Fitting an antibody to an HTH LytTR-type domain

An arginine on one of the target's strands offered a positive charge to the antibody, and the starting design met it with a light-chain aspartate. The heavy-chain loops lay across nearby strand residues and the leucines near the target's C-terminus. The target was an HTH LytTR-type domain-containing protein from Bacteroidota, possibly a single domain of it.

Target sequence: MDNFLNIQKPNIENGLISVRLNGRINFIKTSDLILLNSDLNYTEMHLVGGKKIVSSRTLLLFEGALKPDQNFIRANRSQLINVNHIQNLIFSQKSKRILLSNGEIIAVSRRKFPMVENHLKSTRL

Starting antibody Fv: VH: QVQLVQSGAEVKKPGSSVKVSCKASGGTFRTQSFSWVRQAPGQGLEWMGGIWPYLGQTNYAQKFQGRVTITADESTSTAYMELSSLRSEDTAVYYCARNDFLKAYHDFWGQGTLVTVSS VL: DIQMTQSPSSLSASVGDRVTITCRASQSNDIVVNWYQQKPGKAPKLLIYADDNLYSGVPSRFSGSGSGTDFTLTISSLQPEDFATYYCQQFGYSSLTFGQGTKVEIK

Structure prediction before any mutation:
Amino acid sequence: MDNFLNIQKPNIENGLISVRLNGRINFIKTSDLILLNSDLNYTEMHLVGGKKIVSSRTLLLFEGALKPDQNFIRANRSQLINVNHIQNLIFSQKSKRILLSNGEIIAVSRRKFPMVENHLKSTRL
Amino acid sequence: QVQLVQSGAEVKKPGSSVKVSCKASGGTFRTQSFSWVRQAPGQGLEWMGGIWPYLGQTNYAQKFQGRVTITADESTSTAYMELSSLRSEDTAVYYCARNDFLKAYHDFWGQGTLVTVSS
Amino acid sequence: DIQMTQSPSSLSASVGDRVTITCRASQSNDIVVNWYQQKPGKAPKLLIYADDNLYSGVPSRFSGSGSGTDFTLTISSLQPEDFATYYCQQFGYSSLTFGQGTKVEIK
Repeated sequence: MDNFLNIQKPNIENGLISVRLNGRINFIKTSDLILLNSDLNYTEMHLVGGKKIVSSRTLLLFEGALKPDQNFIRANRSQLINVNHIQNLIFSQKSKRILLSNGEIIAVSRRKFPMVENHLKSTRL
Repeated sequence: QVQLVQSGAEVKKPGSSVKVSCKASGGTFRTQSFSWVRQAPGQGLEWMGGIWPYLGQTNYAQKFQGRVTITADESTSTAYMELSSLRSEDTAVYYCARNDFLKAYHDFWGQGTLVTVSS
Repeated sequence: DIQMTQSPSSLSASVGDRVTITCRASQSNDIVVNWYQQKPGKAPKLLIYADDNLYSGVPSRFSGSGSGTDFTLTISSLQPEDFATYYCQQFGYSSLTFGQGTKVEIK
């Protein structure tokens, strides 16, 4: 087990997530995170205002670091979403989807869709 | 159940503005979104814009960008639509319609507000 | 804004006829389409939401289908109360645009 990797993983404190970008520690407001996409072993973060940031850390590491926030849900194999940026739930007989505040629509598995729906009901109502 | 009640009919001169209200009762206001949809006599439905109070977000149809302002007042459970620089072509019935974040459709509609623009 | 092109603009049909109305989106992005019925002097009434879901209380003769850019409302056996104007609406982007409408008239 390489403990050096554990020291460098993303960390959350006071509504900020710390990430290493280009050899420097950067702080990002979790409320500004809309969506995190997996791209091989990299994570593309989509932020408010159309900003995108690419991290060399895996989506799994970000999912773990953001778990205490409780507003981030893994929607599918490649995407982690911030429930506070959901504009609408969208579903048909064949698919479950989510419209995000930046206009992106993502697929949510049939198994995960009730979790998202229940989270919205418990936090927004 | 949600009910939407709109302000009364108005007669306006060209170049003026109109502000139509839509009072929502029932449900939780901040989790609802409101669209404004107009219909000129004999014509189809035309989406003007909408407001998502939870997100603090307002979107406008490109045609109305710059002339329409949509606002919401959570304390009175009221959405507003203001259309400026009125022309005779703006004579229409103006509807408010709502959806909540769990629904991607307009299940409740106001009664409509006739705005007549004439010189 | 995504444009919704609805066809036909009007049609004449008899009671019992099968009626098909189509909508085409200007973009192939993921969207959902809702269908509304409107009678003169009344606010629109929701029939079908998210492409193919029948709204509560709507008769089963109404159905919706489609995906991508092409969507269809079908009335399997037209009834006297179905003579109205029908609108599609896309719901999947920052704008929520309607088709131009289809007036269904008695033959």

Every structure and outcome here was a model's prediction, and none was measured in a laboratory. Numbering is sequential along each chain, with antibody residues marked heavy or light. Each mutant was built on the current lead, the best design so far, and compared with it.

The first mutant combined heavy F101M, light V32R and light D52S, and it ranked worse. Originally, heavy F101 lay against target L120 and L125, light V32 against target I90, and the backbone of light D52 hydrogen-bonded to target Q93. The model could not place the mutant reliably, so no single mutation could be blamed.

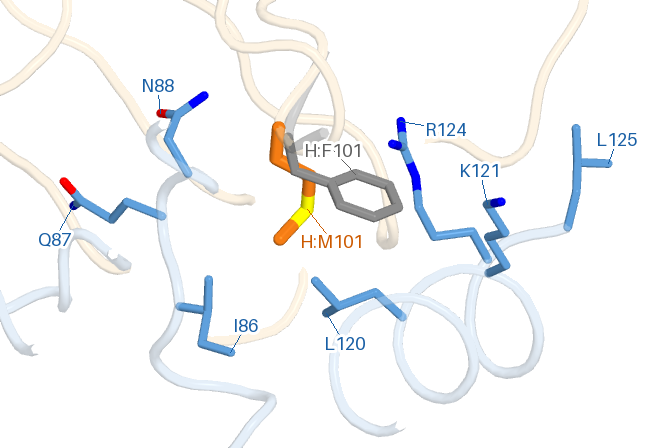
Heavy F101M near target L120, K121 and L125, with the old side chain gray, the new one orange and target residues blue. Dashes in these pictures mark polar contacts in a single prediction; some don't hold up in repeat predictions, and the text doesn't count them.

Heavy Q57K was computed to be favorable. The glutamine in CDR-H2 had only grazed target Q87 and S101, whereas the lysine hydrogen-bonded to Q87, probably helped by its longer reach. Light Y93 also gained contacts with target Q87, N102 and G103, although light V32 left target I90. This mutant became the current lead.

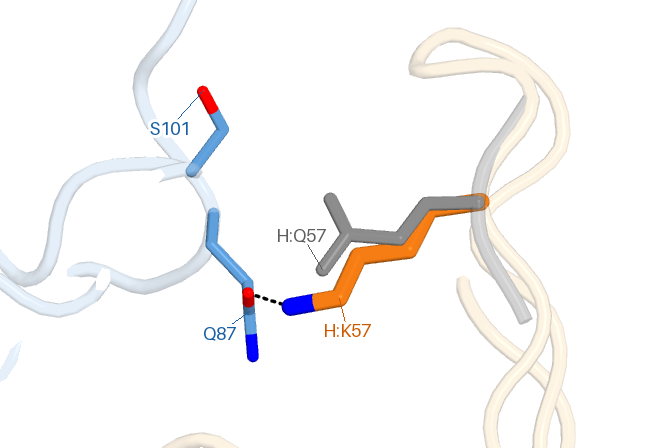
Heavy Q57K with target Q87 and S101.

Together, heavy L55Y, K103L and A104K made the antibody far less likely to bind, by the model. Heavy L55 had rested on target H85, Q87 and S101, while the heavy K103 backbone and heavy A104 both met target N88. No dependable arrangement emerged. Larger side chains at heavy 55 and 104 may have crowded the interface, but their effects were not separated.

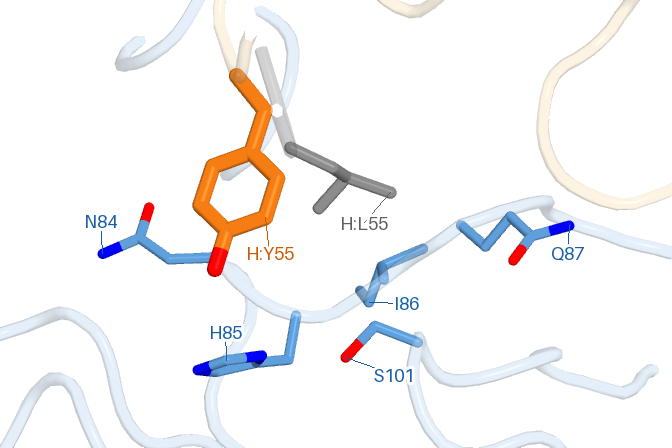
Heavy L55Y laid onto the earlier pose, beside target H85, Q87 and S101.

Heavy A104P alone ranked far worse. The small CDR-H3 alanine had nestled against target N88, and with proline the model found no convincing complex. Proline restricts the backbone and lacks an amide hydrogen, so it may have distorted the loop where it met the target strand.

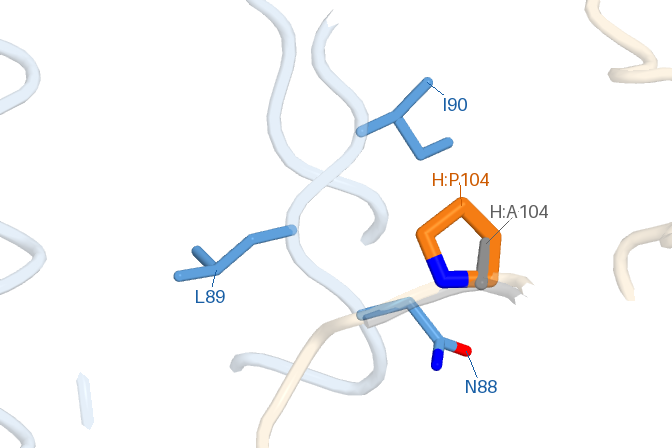
Heavy A104P laid onto the earlier pose, beside target N88, L89 and I90.

Heavy L55R was computed to be strongly unfavorable. Where leucine had covered target H85, Q87 and S101, arginine only brushed N84 and H85. Despite some gains elsewhere, heavy L102 lost target L120 and light D52 lost its hydrogen bond to target Q93. This spot seemed to suit a compact nonpolar side chain better than a long charged one.

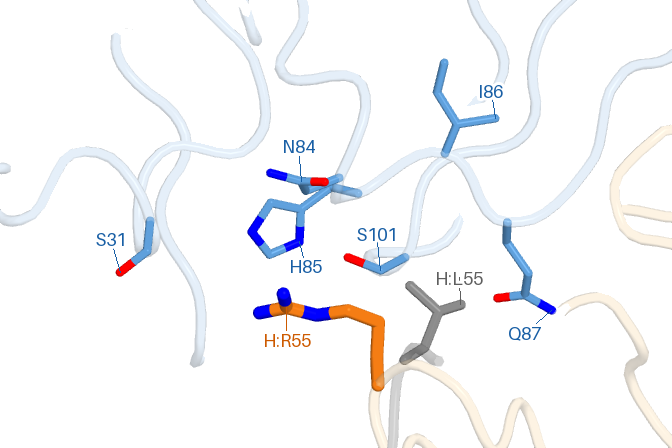
Heavy L55R with target N84, H85, Q87 and S101.

With light Y93S, the antibody was more likely to bind, by the model. The CDR-L3 tyrosine had spread over target S101, N102 and G103, its backbone bonded to Q87. Serine instead hydrogen-bonded to the backbone of target G103, while heavy K57 gained a bond to the backbone of target S101 and light V32 regained target I90. Removing the ring may have let both chains settle against this turn. The mutant took over as the current lead.

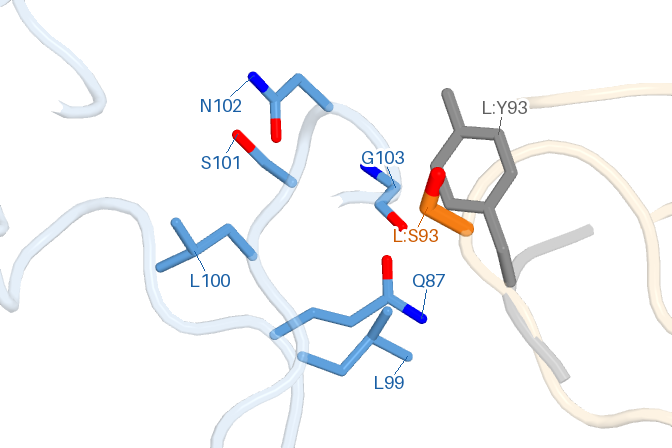
Light Y93S with target Q87, S101, N102 and G103.

A mutant carrying heavy F101Y, light D52S and light G92Q ranked far worse. Heavy 101 kept target L125 but lost L120, R124 and a backbone bond with L89. Light S52 still hydrogen-bonded to target Q93, whereas light Q92 lost the bond that the glycine backbone had made to target Q87. The damage could have come from either loss, or both.

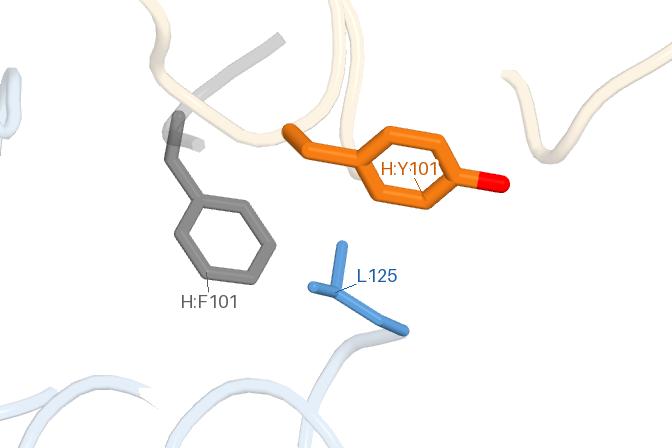
Heavy F101Y near target L125, with the old binder laid onto the new pose.

Light D51E, N53A and F91Y were jointly computed to be favorable. Light E51 preserved the salt bridge with target R97. Light A53 gave up the asparagine's hydrogen bonds to the backbone of target F91 and Q93, but light D52 gained one to the Q93 backbone. Light Y91 stayed on target L99 without the phenylalanine's contact with N88. These exchanges did not clearly explain the gain, and all three mutations passed into the current lead together.

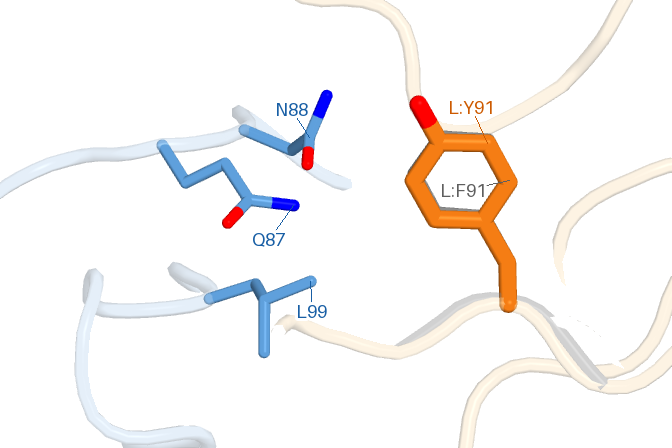
Light F91Y with target Q87, N88 and L99.

Light I31F left the ranking about the same. The backbone of this CDR-L1 residue had hydrogen-bonded to target R97; the phenylalanine merely skimmed target I105, and light D30 lost its salt bridge with R97. New heavy-chain contacts with target H85, R124 and L125 may have compensated. The current lead stayed.

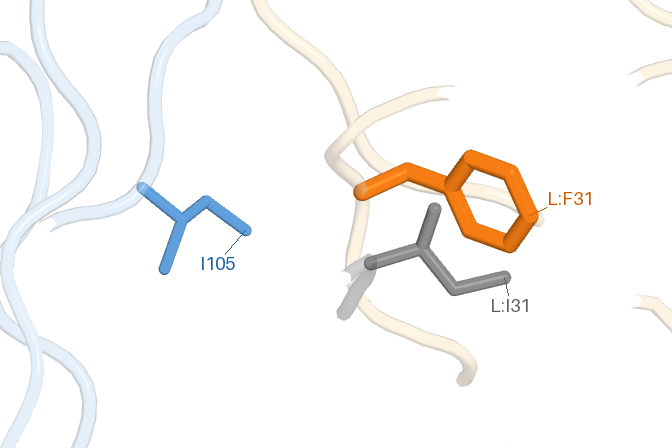
Light I31F with target I105.

Heavy K57R made no appreciable difference to the predicted likelihood of binding. Arginine kept the hydrogen bond to the backbone of target S101 and leaned on that residue, but dropped the bond to Q87. Either long, basic donor apparently served here, and lysine was retained.

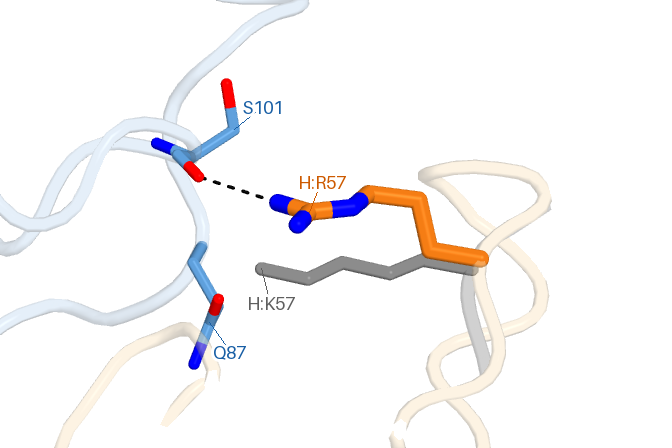
Heavy K57R with target Q87 and S101.

After light Y91D, the antibody was far less likely to bind, by the model. The tyrosine ring had lain against target L99, and the aspartate mutant could not be positioned with any certainty. Since phenylalanine had also made this contact, the likely problem was putting a short, charged group where a ring had covered a hydrophobic surface.

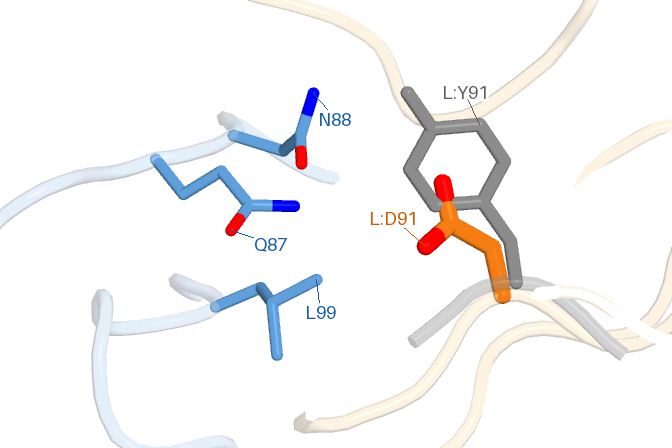
Light Y91D laid onto the earlier pose, beside target Q87, N88 and L99.

Heavy K103S was computed to be roughly neutral and was not kept. Serine made the same backbone hydrogen bond to target N88 as lysine, and the backbone pairing with target L89 shifted from heavy L102 to heavy F101. A contact made through the main chain can often survive a very different side chain.

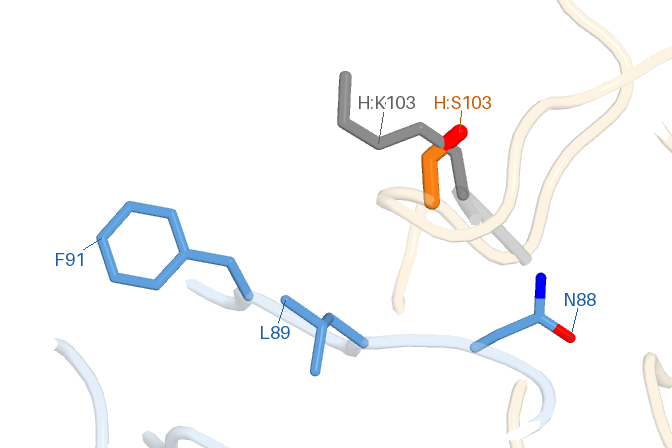
Heavy K103S with target N88, L89 and F91.

Heavy F101D ranked about level with the current lead. The phenylalanine had touched target L120, K121 and L125, while aspartate held no lasting contact, and light A50 and D52 also lost contacts with target S92 and Q93. The contacts did not explain this tolerance, but the ring was evidently dispensable in the model. Phenylalanine was kept.

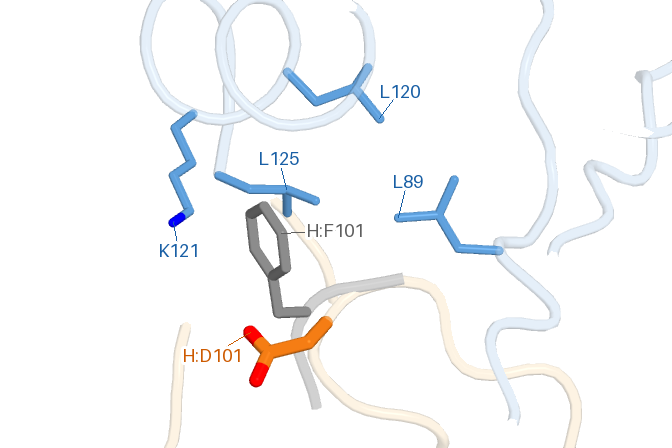
Heavy F101D with target L89, L120, K121 and L125.

Combining heavy F101L, light A50L and light Y91M was computed to be highly unfavorable. The original residues had met the target's L120 region, S92 and L99, respectively, and the mutant's placement was uncertain. Because heavy 101 had tolerated aspartate, crowding at light 50 or loss of the ring at light 91 seemed likelier causes, though neither was isolated.

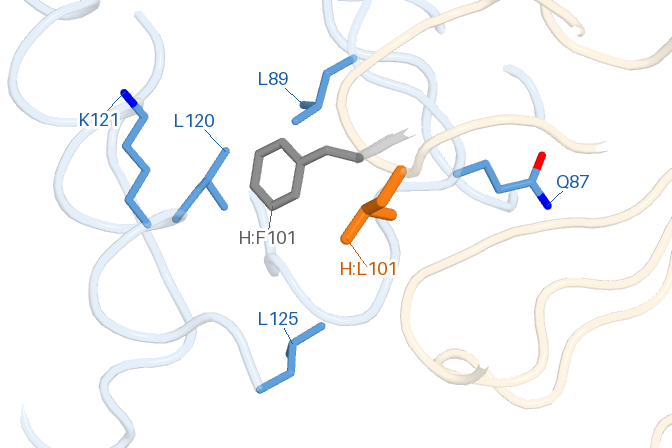
Heavy F101L with target L120, K121 and L125.

Heavy Y54T with heavy F101L and light A50L ranked far worse, again without a trustworthy complex. Heavy Y54 had made only a glancing contact with target R124. The two shared mutations thus fared badly even with light Y91 intact. Leucine may have been too bulky where light A50 met target S92, but that remained an inference.

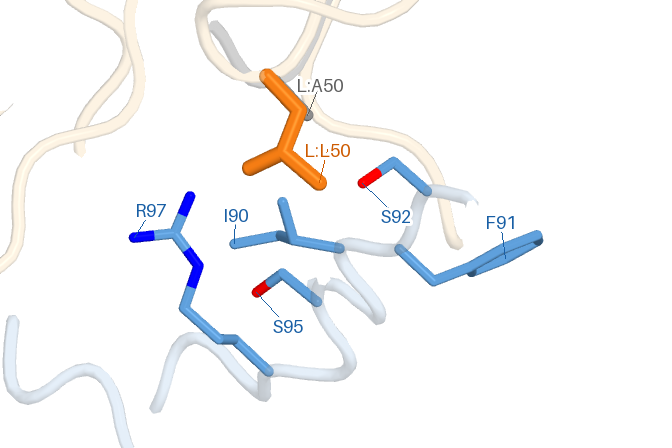
Light A50L with target I90, F91, S92 and R97.

Heavy Y54W, light I31Q and light S93H left the antibody less likely to bind, by the model. The tryptophan gained a hydrogen bond to the backbone of target I86, and the glutamine kept the backbone bond to target R97. Histidine traded serine's bond to target G103 for contacts with L99, N102 and G103, while light Y91 lost L99 and light D30 lost its salt bridge. A ring at light 93 may have displaced light Y91, although the other mutations could have contributed.

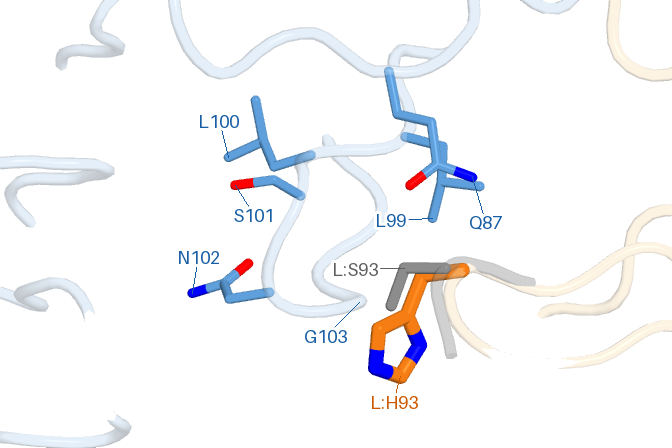
Light S93H with target L99, N102 and G103.

The best design overall carried heavy Q57K and light D51E, N53A, F91Y and Y93S. It ranked far better than the starting antibody, and its interface was predicted with confidence.

Final antibody Fv: VH: QVQLVQSGAEVKKPGSSVKVSCKASGGTFRTQSFSWVRQAPGQGLEWMGGIWPYLGKTNYAQKFQGRVTITADESTSTAYMELSSLRSEDTAVYYCARNDFLKAYHDFWGQGTLVTVSS VL: DIQMTQSPSSLSASVGDRVTITCRASQSNDIVVNWYQQKPGKAPKLLIYAEDALYSGVPSRFSGSGSGTDFTLTISSLQPEDFATYYCQQYGSSSLTFGQGTKVEIK

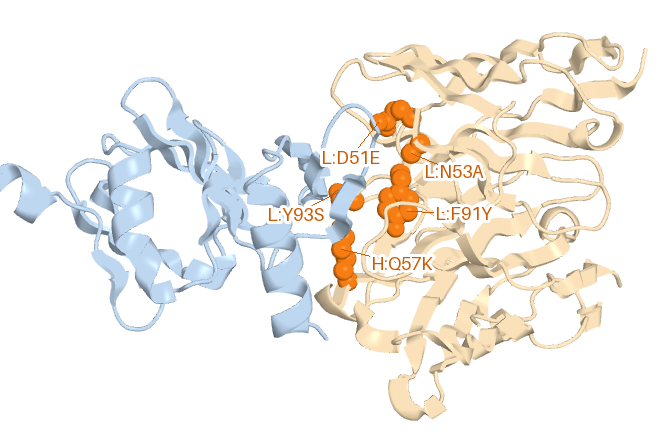
The final complex, with the target pale blue, the antibody pale orange and side chains that differ from the start as orange spheres.

For this target, the predictions favored a binder that followed the strand through Q87, N88 and L89 with backbone hydrogen bonds, supported by a small alanine at heavy 104 and leucine at heavy 55. They favored an aromatic ring at light 91 over target L99, and lysine or arginine at heavy 57 with a small serine at light 93 to bond with the backbone of the target's S101 to G103 turn. Every lead kept an acid at light 51 opposite target R97. Heavy 101, heavy 103 and light 31 each tolerated a very different side chain. The clearest things to avoid were proline at heavy 104, arginine at heavy 55 and aspartate at light 91, with added bulk at light 50 or light 92 suspect only from combined mutations.